Our target was an ABM domain-containing protein, with this sequence: MSIEYIRFKIGEEHQFNFVQAIREACKIIAAYPECLNYEIIQCEEDTTLFVWRIAWTSTDAHLNGFRKDKIFEPFYQLMQPFISFIQEMNHYNKIV

The minibinder started as: MKKRKKLSKSERKRYKSILDWYIDYYIFLKKRGKLNSKTETEVLKDIRELMPPLNKDEAKEILRKLSE

The two are predicted to dock like this:
Amino acid sequence: MSIEYIRFKIGEEHQFNFVQAIREACKIIAAYPECLNYEIIQCEEDTTLFVWRIAWTSTDAHLNGFRKDKIFEPFYQLMQPFISFIQEMNHYNKIV
Amino acid sequence: MKKRKKLSKSERKRYKSILDWYIDYYIFLKKRGKLNSKTETEVLKDIRELMPPLNKDEAKEILRKLSE
Repeated sequence: MSIEYIRFKIGEEHQFNFVQAIREACKIIAAYPECLNYEIIQCEEDTTLFVWRIAWTSTDAHLNGFRKDKIFEPFYQLMQPFISFIQEMNHYNKIV
Repeated sequence: MKKRKKLSKSERKRYKSILDWYIDYYIFLKKRGKLNSKTETEVLKDIRELMPPLNKDEAKEILRKLSE
């Protein structure tokens, strides 16, 4: 199991559209068999900061499965306006 | 006083994360025969804006992926 964390910095004027896009994008990944679960959370101390946590069966299933599947196209198109706001994106192994 | 040497570790990871999205989409479109002159220009522009801070090995690998 691989945990993806995507950190975004989204200005207030972009947040409505970001949340709408993320809501739709989550429907796409939720339908993908290798996506185990997801959540999107907003920082309380700085409301411009968001974290999208996605659990994949493996990093390979994400990068070589999902990103090469035909459903990646509508997913990318939803997220394209916000890609440049990414601050960090990594995959993590669960240790505890 | 002013420095702008090379990217910090966190900035390099940020650039790589963003570039991976653009590169994966470029390759996706190319393999499905959906890469037209407009979409290619837009995606390559995004990629090229992030390439200057990368080292030579990173830049060569990106160019290799895009050329085939």

Every structure here was computed rather than measured, so please take each effect on binding as a prediction.

## Variant 1: F28H+L29V

We began with F28H+L29V, in the binder's first helix. F28 lay against the target's K68, K70, F72 and E73, while L29 grazed E73. The variant underperformed the starting design in silico. H28 hydrogen-bonded to the target backbone from R67 to D69 and V29 met E73, but binder R32 lost its bond to K68, perhaps offsetting those gains.

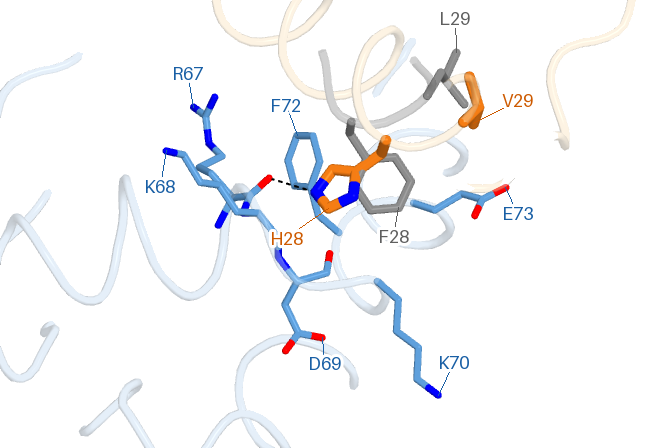
F28H+L29V beside target R67, K68, D69 and E73, with old side chains gray, new ones orange and target residues blue. Each close-up shows one of several predicted models, with close polar atoms joined by dashes; the text goes by what most predictions agree on, which may be fewer bonds.

## Variant 2: D20S

Next came D20S, at a first-helix aspartate that only brushed target R67. This was a better predicted binder and became the running best. S20 hydrogen-bonded to R67 through both side chain and backbone, so a small hydroxyl apparently fitted better than a poorly placed charge.

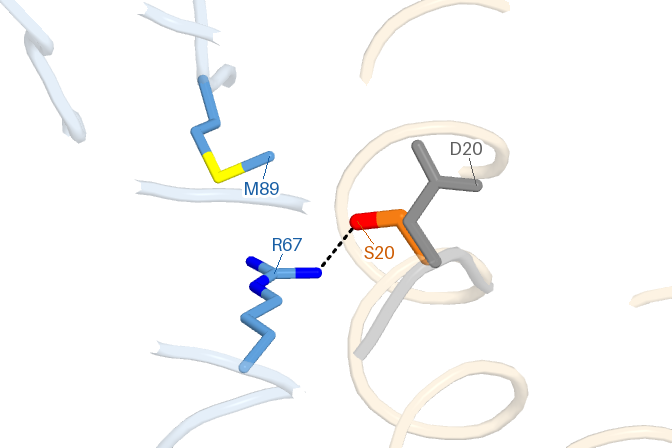
D20S beside target R67 and M89.

## Variant 3: Y22H+K31R+D46H

Before Y22H+K31R+D46H, Y22 rested on target I83, K31 had no steady partner, and D46, in the second helix, skimmed target Q80. The trio outperformed the running best in silico and was carried forward. H22 kept I83 and hydrogen-bonded to target Y76, H46 bonded to Q80, and R31 stayed free. Either new bond may have helped, but we couldn't separate them.

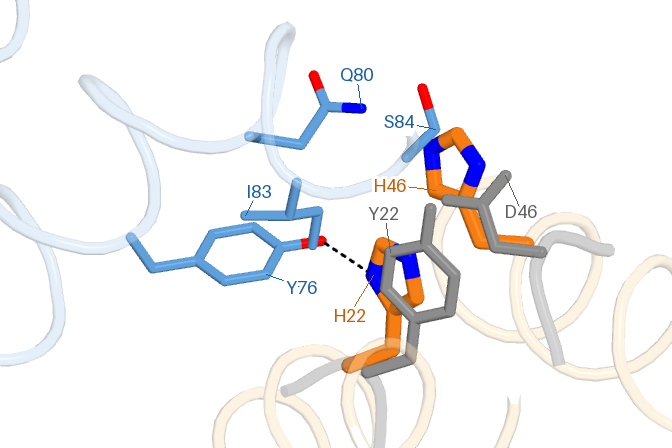
Y22H+D46H beside target Y76, Q80 and I83.

## Variant 4: K13N+I18L+Y25M

K13N+I18L+Y25M ran along the first helix. K13 hydrogen-bonded to target M89 and N90, I18 touched I83 and S84, and Y25 covered F72, E73 and Y76 while bonding to Q77. Predicted binding hardly moved, so the running best stayed. Those hydrogen bonds disappeared, but L18 met I83 and I86 and M25 kept the tyrosine's packing, which may have mattered more.

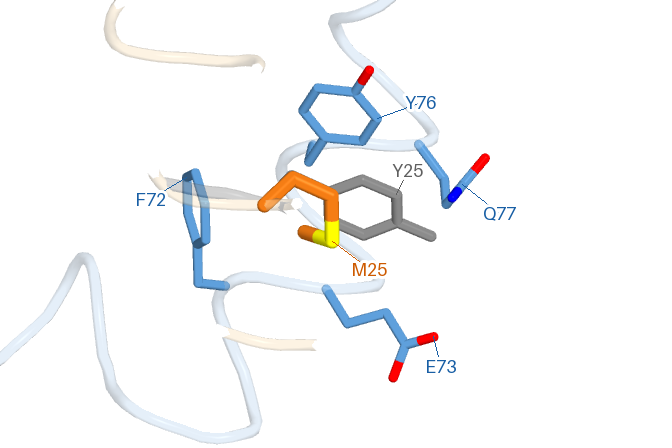
Y25M beside target F72, E73, Y76 and Q77.

## Variant 5: H22Y+Y25A

H22Y+Y25A changed both the histidine bonded to target Y76 and the tyrosine lying against it. The result was a far poorer predicted binder, with no reliable placement on the target. Earlier designs had accommodated Y22, so the lost bulk at 25 was the likelier cause, though it wasn't tested alone.

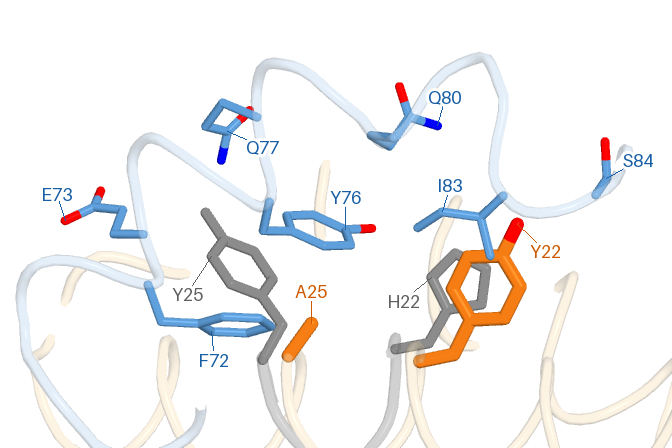
H22Y+Y25A beside target F72, Y76, Q77 and I83.

## Variant 6: K13Y+S17L+F28R

Then came K13Y+S17L+F28R. K13 bonded to target M89 and N90, S17 touched M89, and F28 lay along K68, D69, K70 and E73. In silico, this underperformed badly. Y13 kept the bonds, L17 added target E88, and R28 formed a salt bridge with E73. R28 also bonded to K68's backbone while binder R32 let go, but the contacts didn't explain so large a drop.

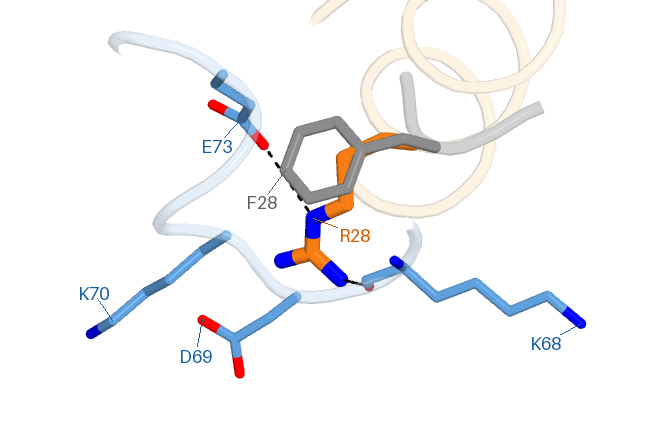
F28R beside target K68, D69, K70 and E73.

## Variant 7: W21Y+Y25I

W21Y+Y25I replaced two aromatics. W21 nestled among target R67, F75, Y76, M79, I83, I86 and M89, and Y25 spanned F72, E73, Y76 and Q77. Predicted binding was much poorer. Y21 no longer reached F75, Y76 or M79, and I25 lost the Q77 bond. Plausibly the smaller ring underfilled this hydrophobic patch, although either substitution could have contributed.

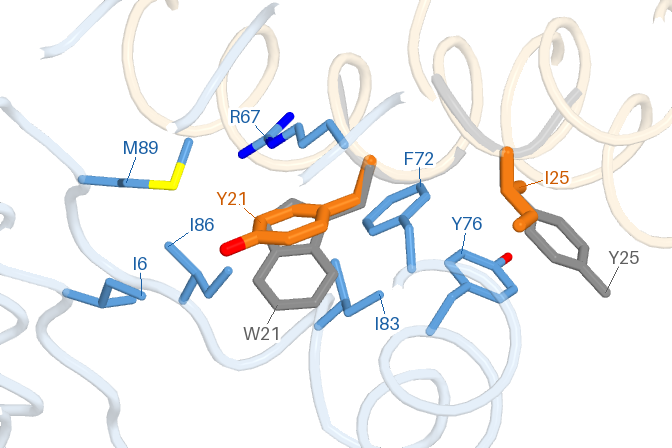
W21Y+Y25I beside target R67, F72, Y76, I83 and I86.

## Variant 8: S20T+H22I

Going into S20T+H22I, S20 now only grazed target R67 and M89, while H22 engaged Y76 and I83. The pair underperformed in silico. T20 bonded to R67, but I22 kept only I83, and binder H46 lost target Q80. Giving up those polar contacts probably outweighed the gain.

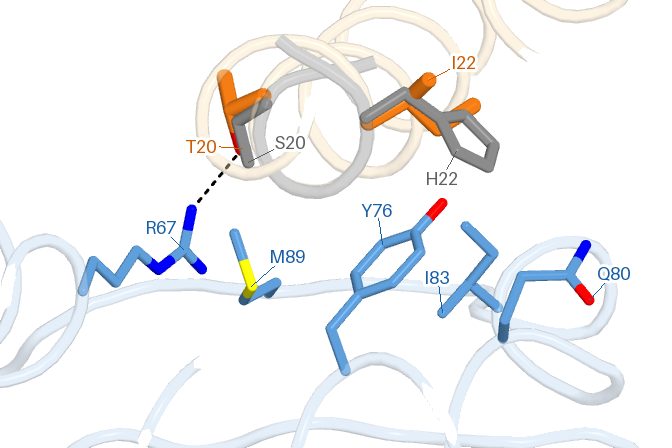
S20T+H22I beside target R67, Y76, Q80 and I83.

## Variant 9: S20W+K34N

S20W+K34N altered that same serine near target R67, plus a loop lysine salt-bridged to target E73. It made a far poorer predicted binder. For all its size, W20 scarcely met R67; the salt bridge vanished, and binder R32 lost target K68. Awkward bulk, lost charge or both may have been responsible.

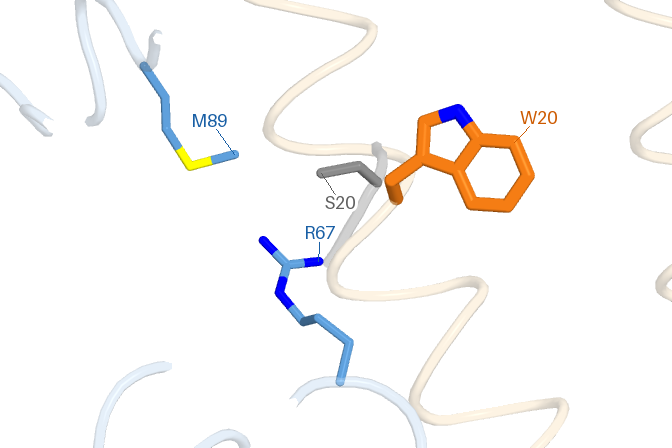
S20W beside target R67 and M89.

## Variant 10: R14H+I18L+L29F

What about R14H+I18L+L29F? R14 hydrogen-bonded to the target backbone at S84 and I86, I18 touched I83 and S84, and L29 brushed E73. The variant underperformed severely in silico, yielding no trustworthy complex. I18L had been tolerated in variant 4, so suspicion fell on histidine's shorter reach or phenylalanine's bulk.

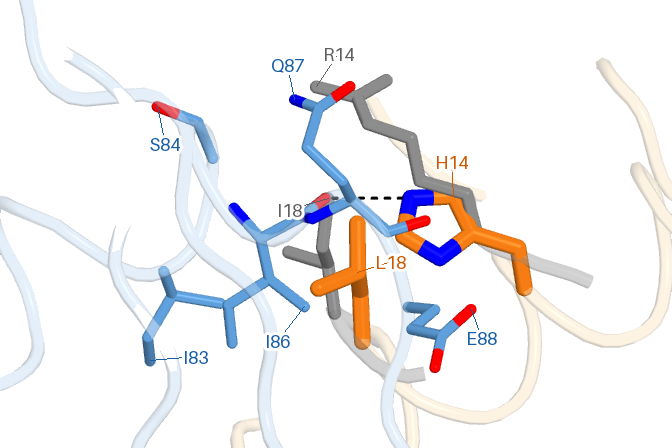
R14H+I18L beside target I83, S84, I86 and Q87.

## Variant 11: S17T

S17T added a methyl group to the first-helix serine resting on target M89. It roughly tied the running best in silico and wasn't kept. T17 only skimmed I86 and M89, suggesting that the serine's contact counted for little.

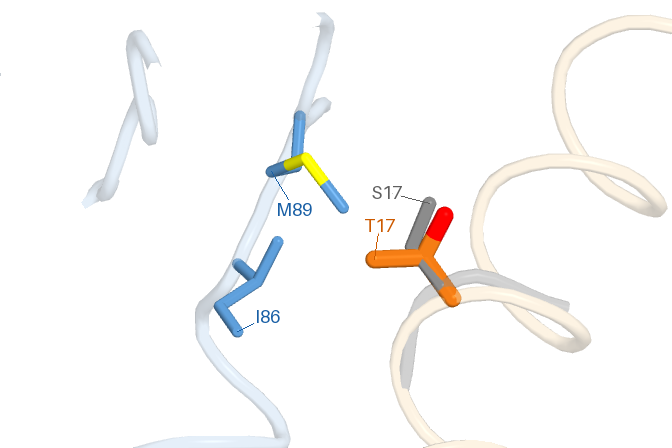
S17T beside target I86 and M89.

## Variant 12: H22N+Y25Q

H22N+Y25Q put amides in place of two rings that leaned on target Y76. This was a much poorer predicted binder. No dependable binding arrangement emerged, so we could only infer that polar amides failed to replace the rings' packing surface.

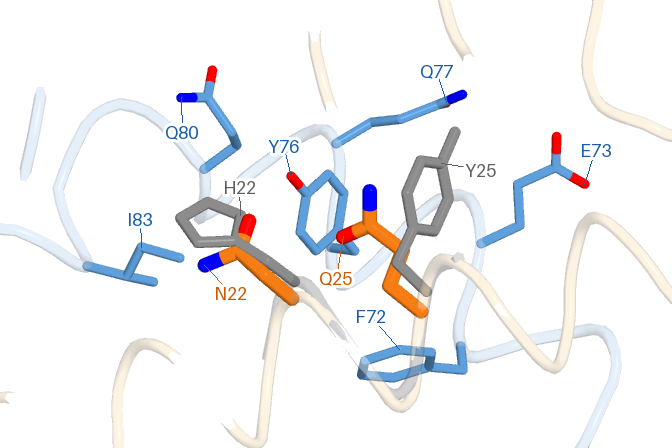
H22N+Y25Q laid onto the earlier design's pose, beside target F72, Y76, Q77 and I83.

## Variant 13: F28G+N36T

F28G+N36T removed the ring lying along target K68, D69, K70 and E73, and changed a loop residue with no steady partner. It outperformed in silico and became the running best. G28 hardly reached the target and T36 stayed free, yet binder W21, Y25 and L29 gained packing on target F72, Q77 and E73, respectively. Perhaps losing the ring let the helix settle, though neither substitution was isolated.

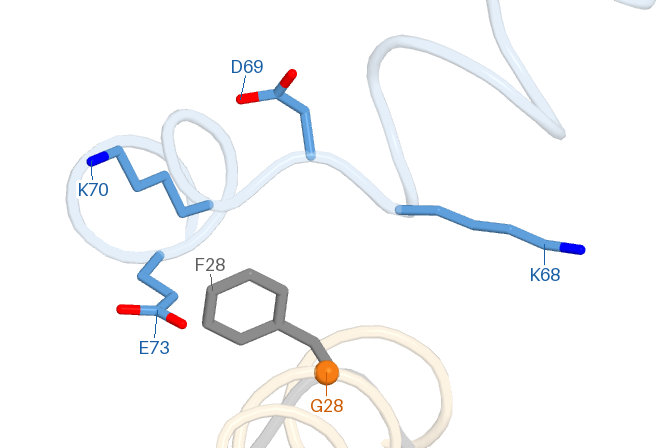
F28G beside target K68, D69, K70 and E73.

## Variant 14: S17T

S17T returned on this new background, where S17 still touched target M89. Predicted binding was essentially unchanged, and serine stayed. T17 made only glancing contacts and binder W21 lost M89, apparently at little cost.

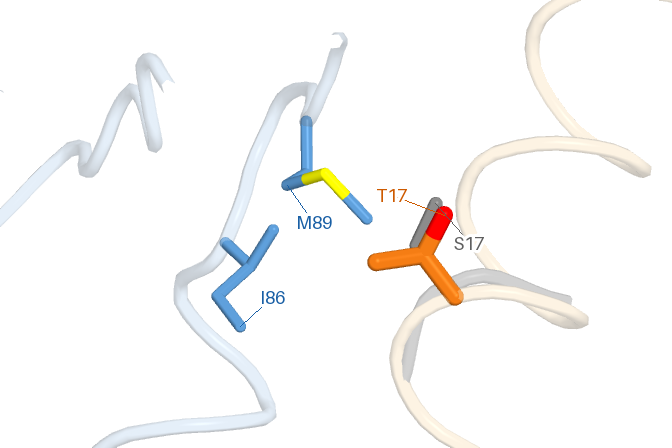
S17T near target I86 and M89.

## Variant 15: S17T+T39K

S17T+T39K paired that substitution beside target M89 with one at a second-helix threonine lacking any steady contact. The computed outcome was a draw, and neither was kept. T17 behaved as before and K39 merely brushed target Q77, seemingly too lightly to matter.

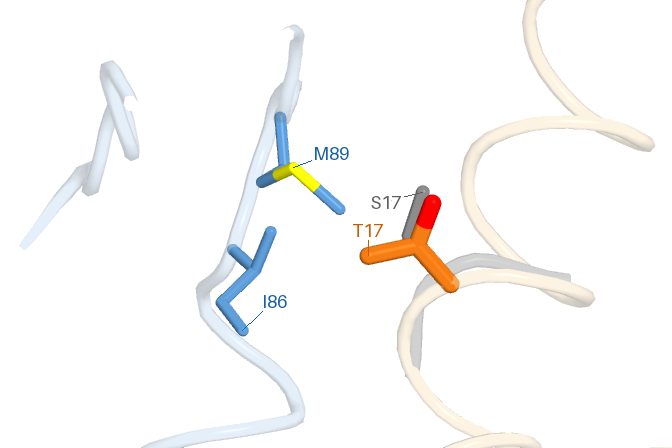
S17T with target I86 and M89.

## Variant 16: P52A+N55S

P52A+N55S changed a second-helix proline and a loop asparagine, neither in steady contact with the target. The pair gave a better predicted binder and was carried forward. The new residues didn't engage the target either, so contacts offered no explanation. Alanine suits helices better than proline and may have steadied the fold.

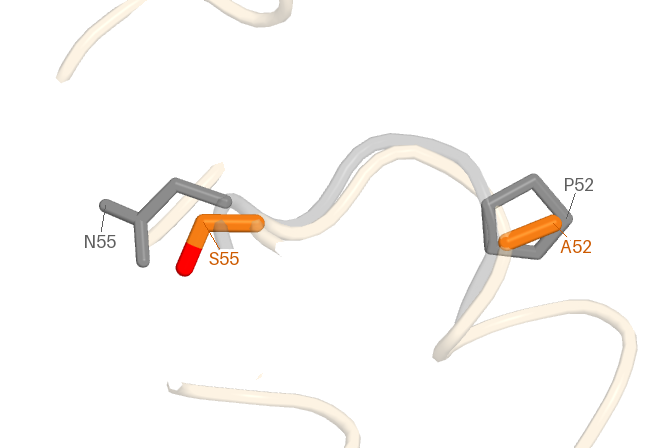
P52A+N55S, with no target residue close enough to draw.

## Variant 17: D24R+R31Y+R32A

D24R+R31Y+R32A changed charges along the first helix. D24 formed a salt bridge with target R67, R31 and R32 both now bonded to the backbone of target K68, and R32 also paired with E73. The variant underperformed heavily in silico and couldn't be placed with confidence. Likely contributors were repulsion between R24 and target R67 and the loss of the original arginines' bonds.

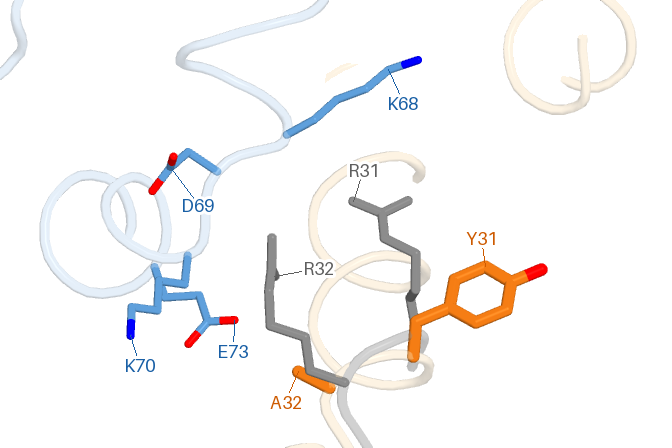
R31Y+R32A laid onto the earlier design's pose, beside target K68, K70 and E73.

## What the predictions favored

The overall best was variant 16, a far better predicted binder than the start, carrying D20S+Y22H+F28G+K31R+N36T+D46H+P52A+N55S.

Its sequence was: MKKRKKLSKSERKRYKSILSWHIDYYIGLKRRGKLTSKTETEVLKHIRELMAPLSKDEAKEILRKLSE

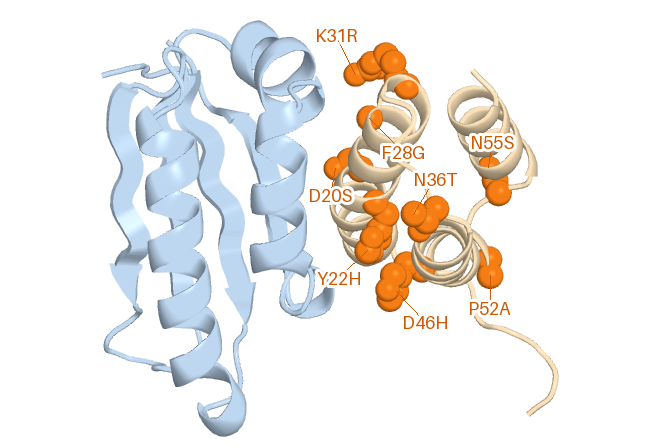
The final complex, with the target pale blue, the binder pale orange and side chains that differ from the start as orange spheres.

So what did this target want? The predictions favored a helix with tryptophan at 21, filling the hydrophobic patch around target F75, M79, I83 and I86. Beside it they favored an aliphatic residue at 18, histidine at 22 bonding to target Y76, and a substantial packing side chain at 25, either tyrosine or possibly methionine.

Around that core, they favored complementary polar groups: binder R14 reaching the target backbone at S84 and I86, binder S20 and D24 facing R67, and basic residues at 31, 32 and 34 addressing the K68 backbone and E73. Glycine at 28 and alanine at 52 each accompanied a predicted gain, while position 17 accepted serine or threonine.

The changes to avoid, judging from combined substitutions, were a smaller ring at 21, alanine or glutamine at 25, bulk at 20, histidine or arginine at 28, and removing or reversing the charges at 14, 24, 32 and 34. Extra hydrogen bonds alone didn't guarantee better predicted binding, especially when neighboring residues gave up their own.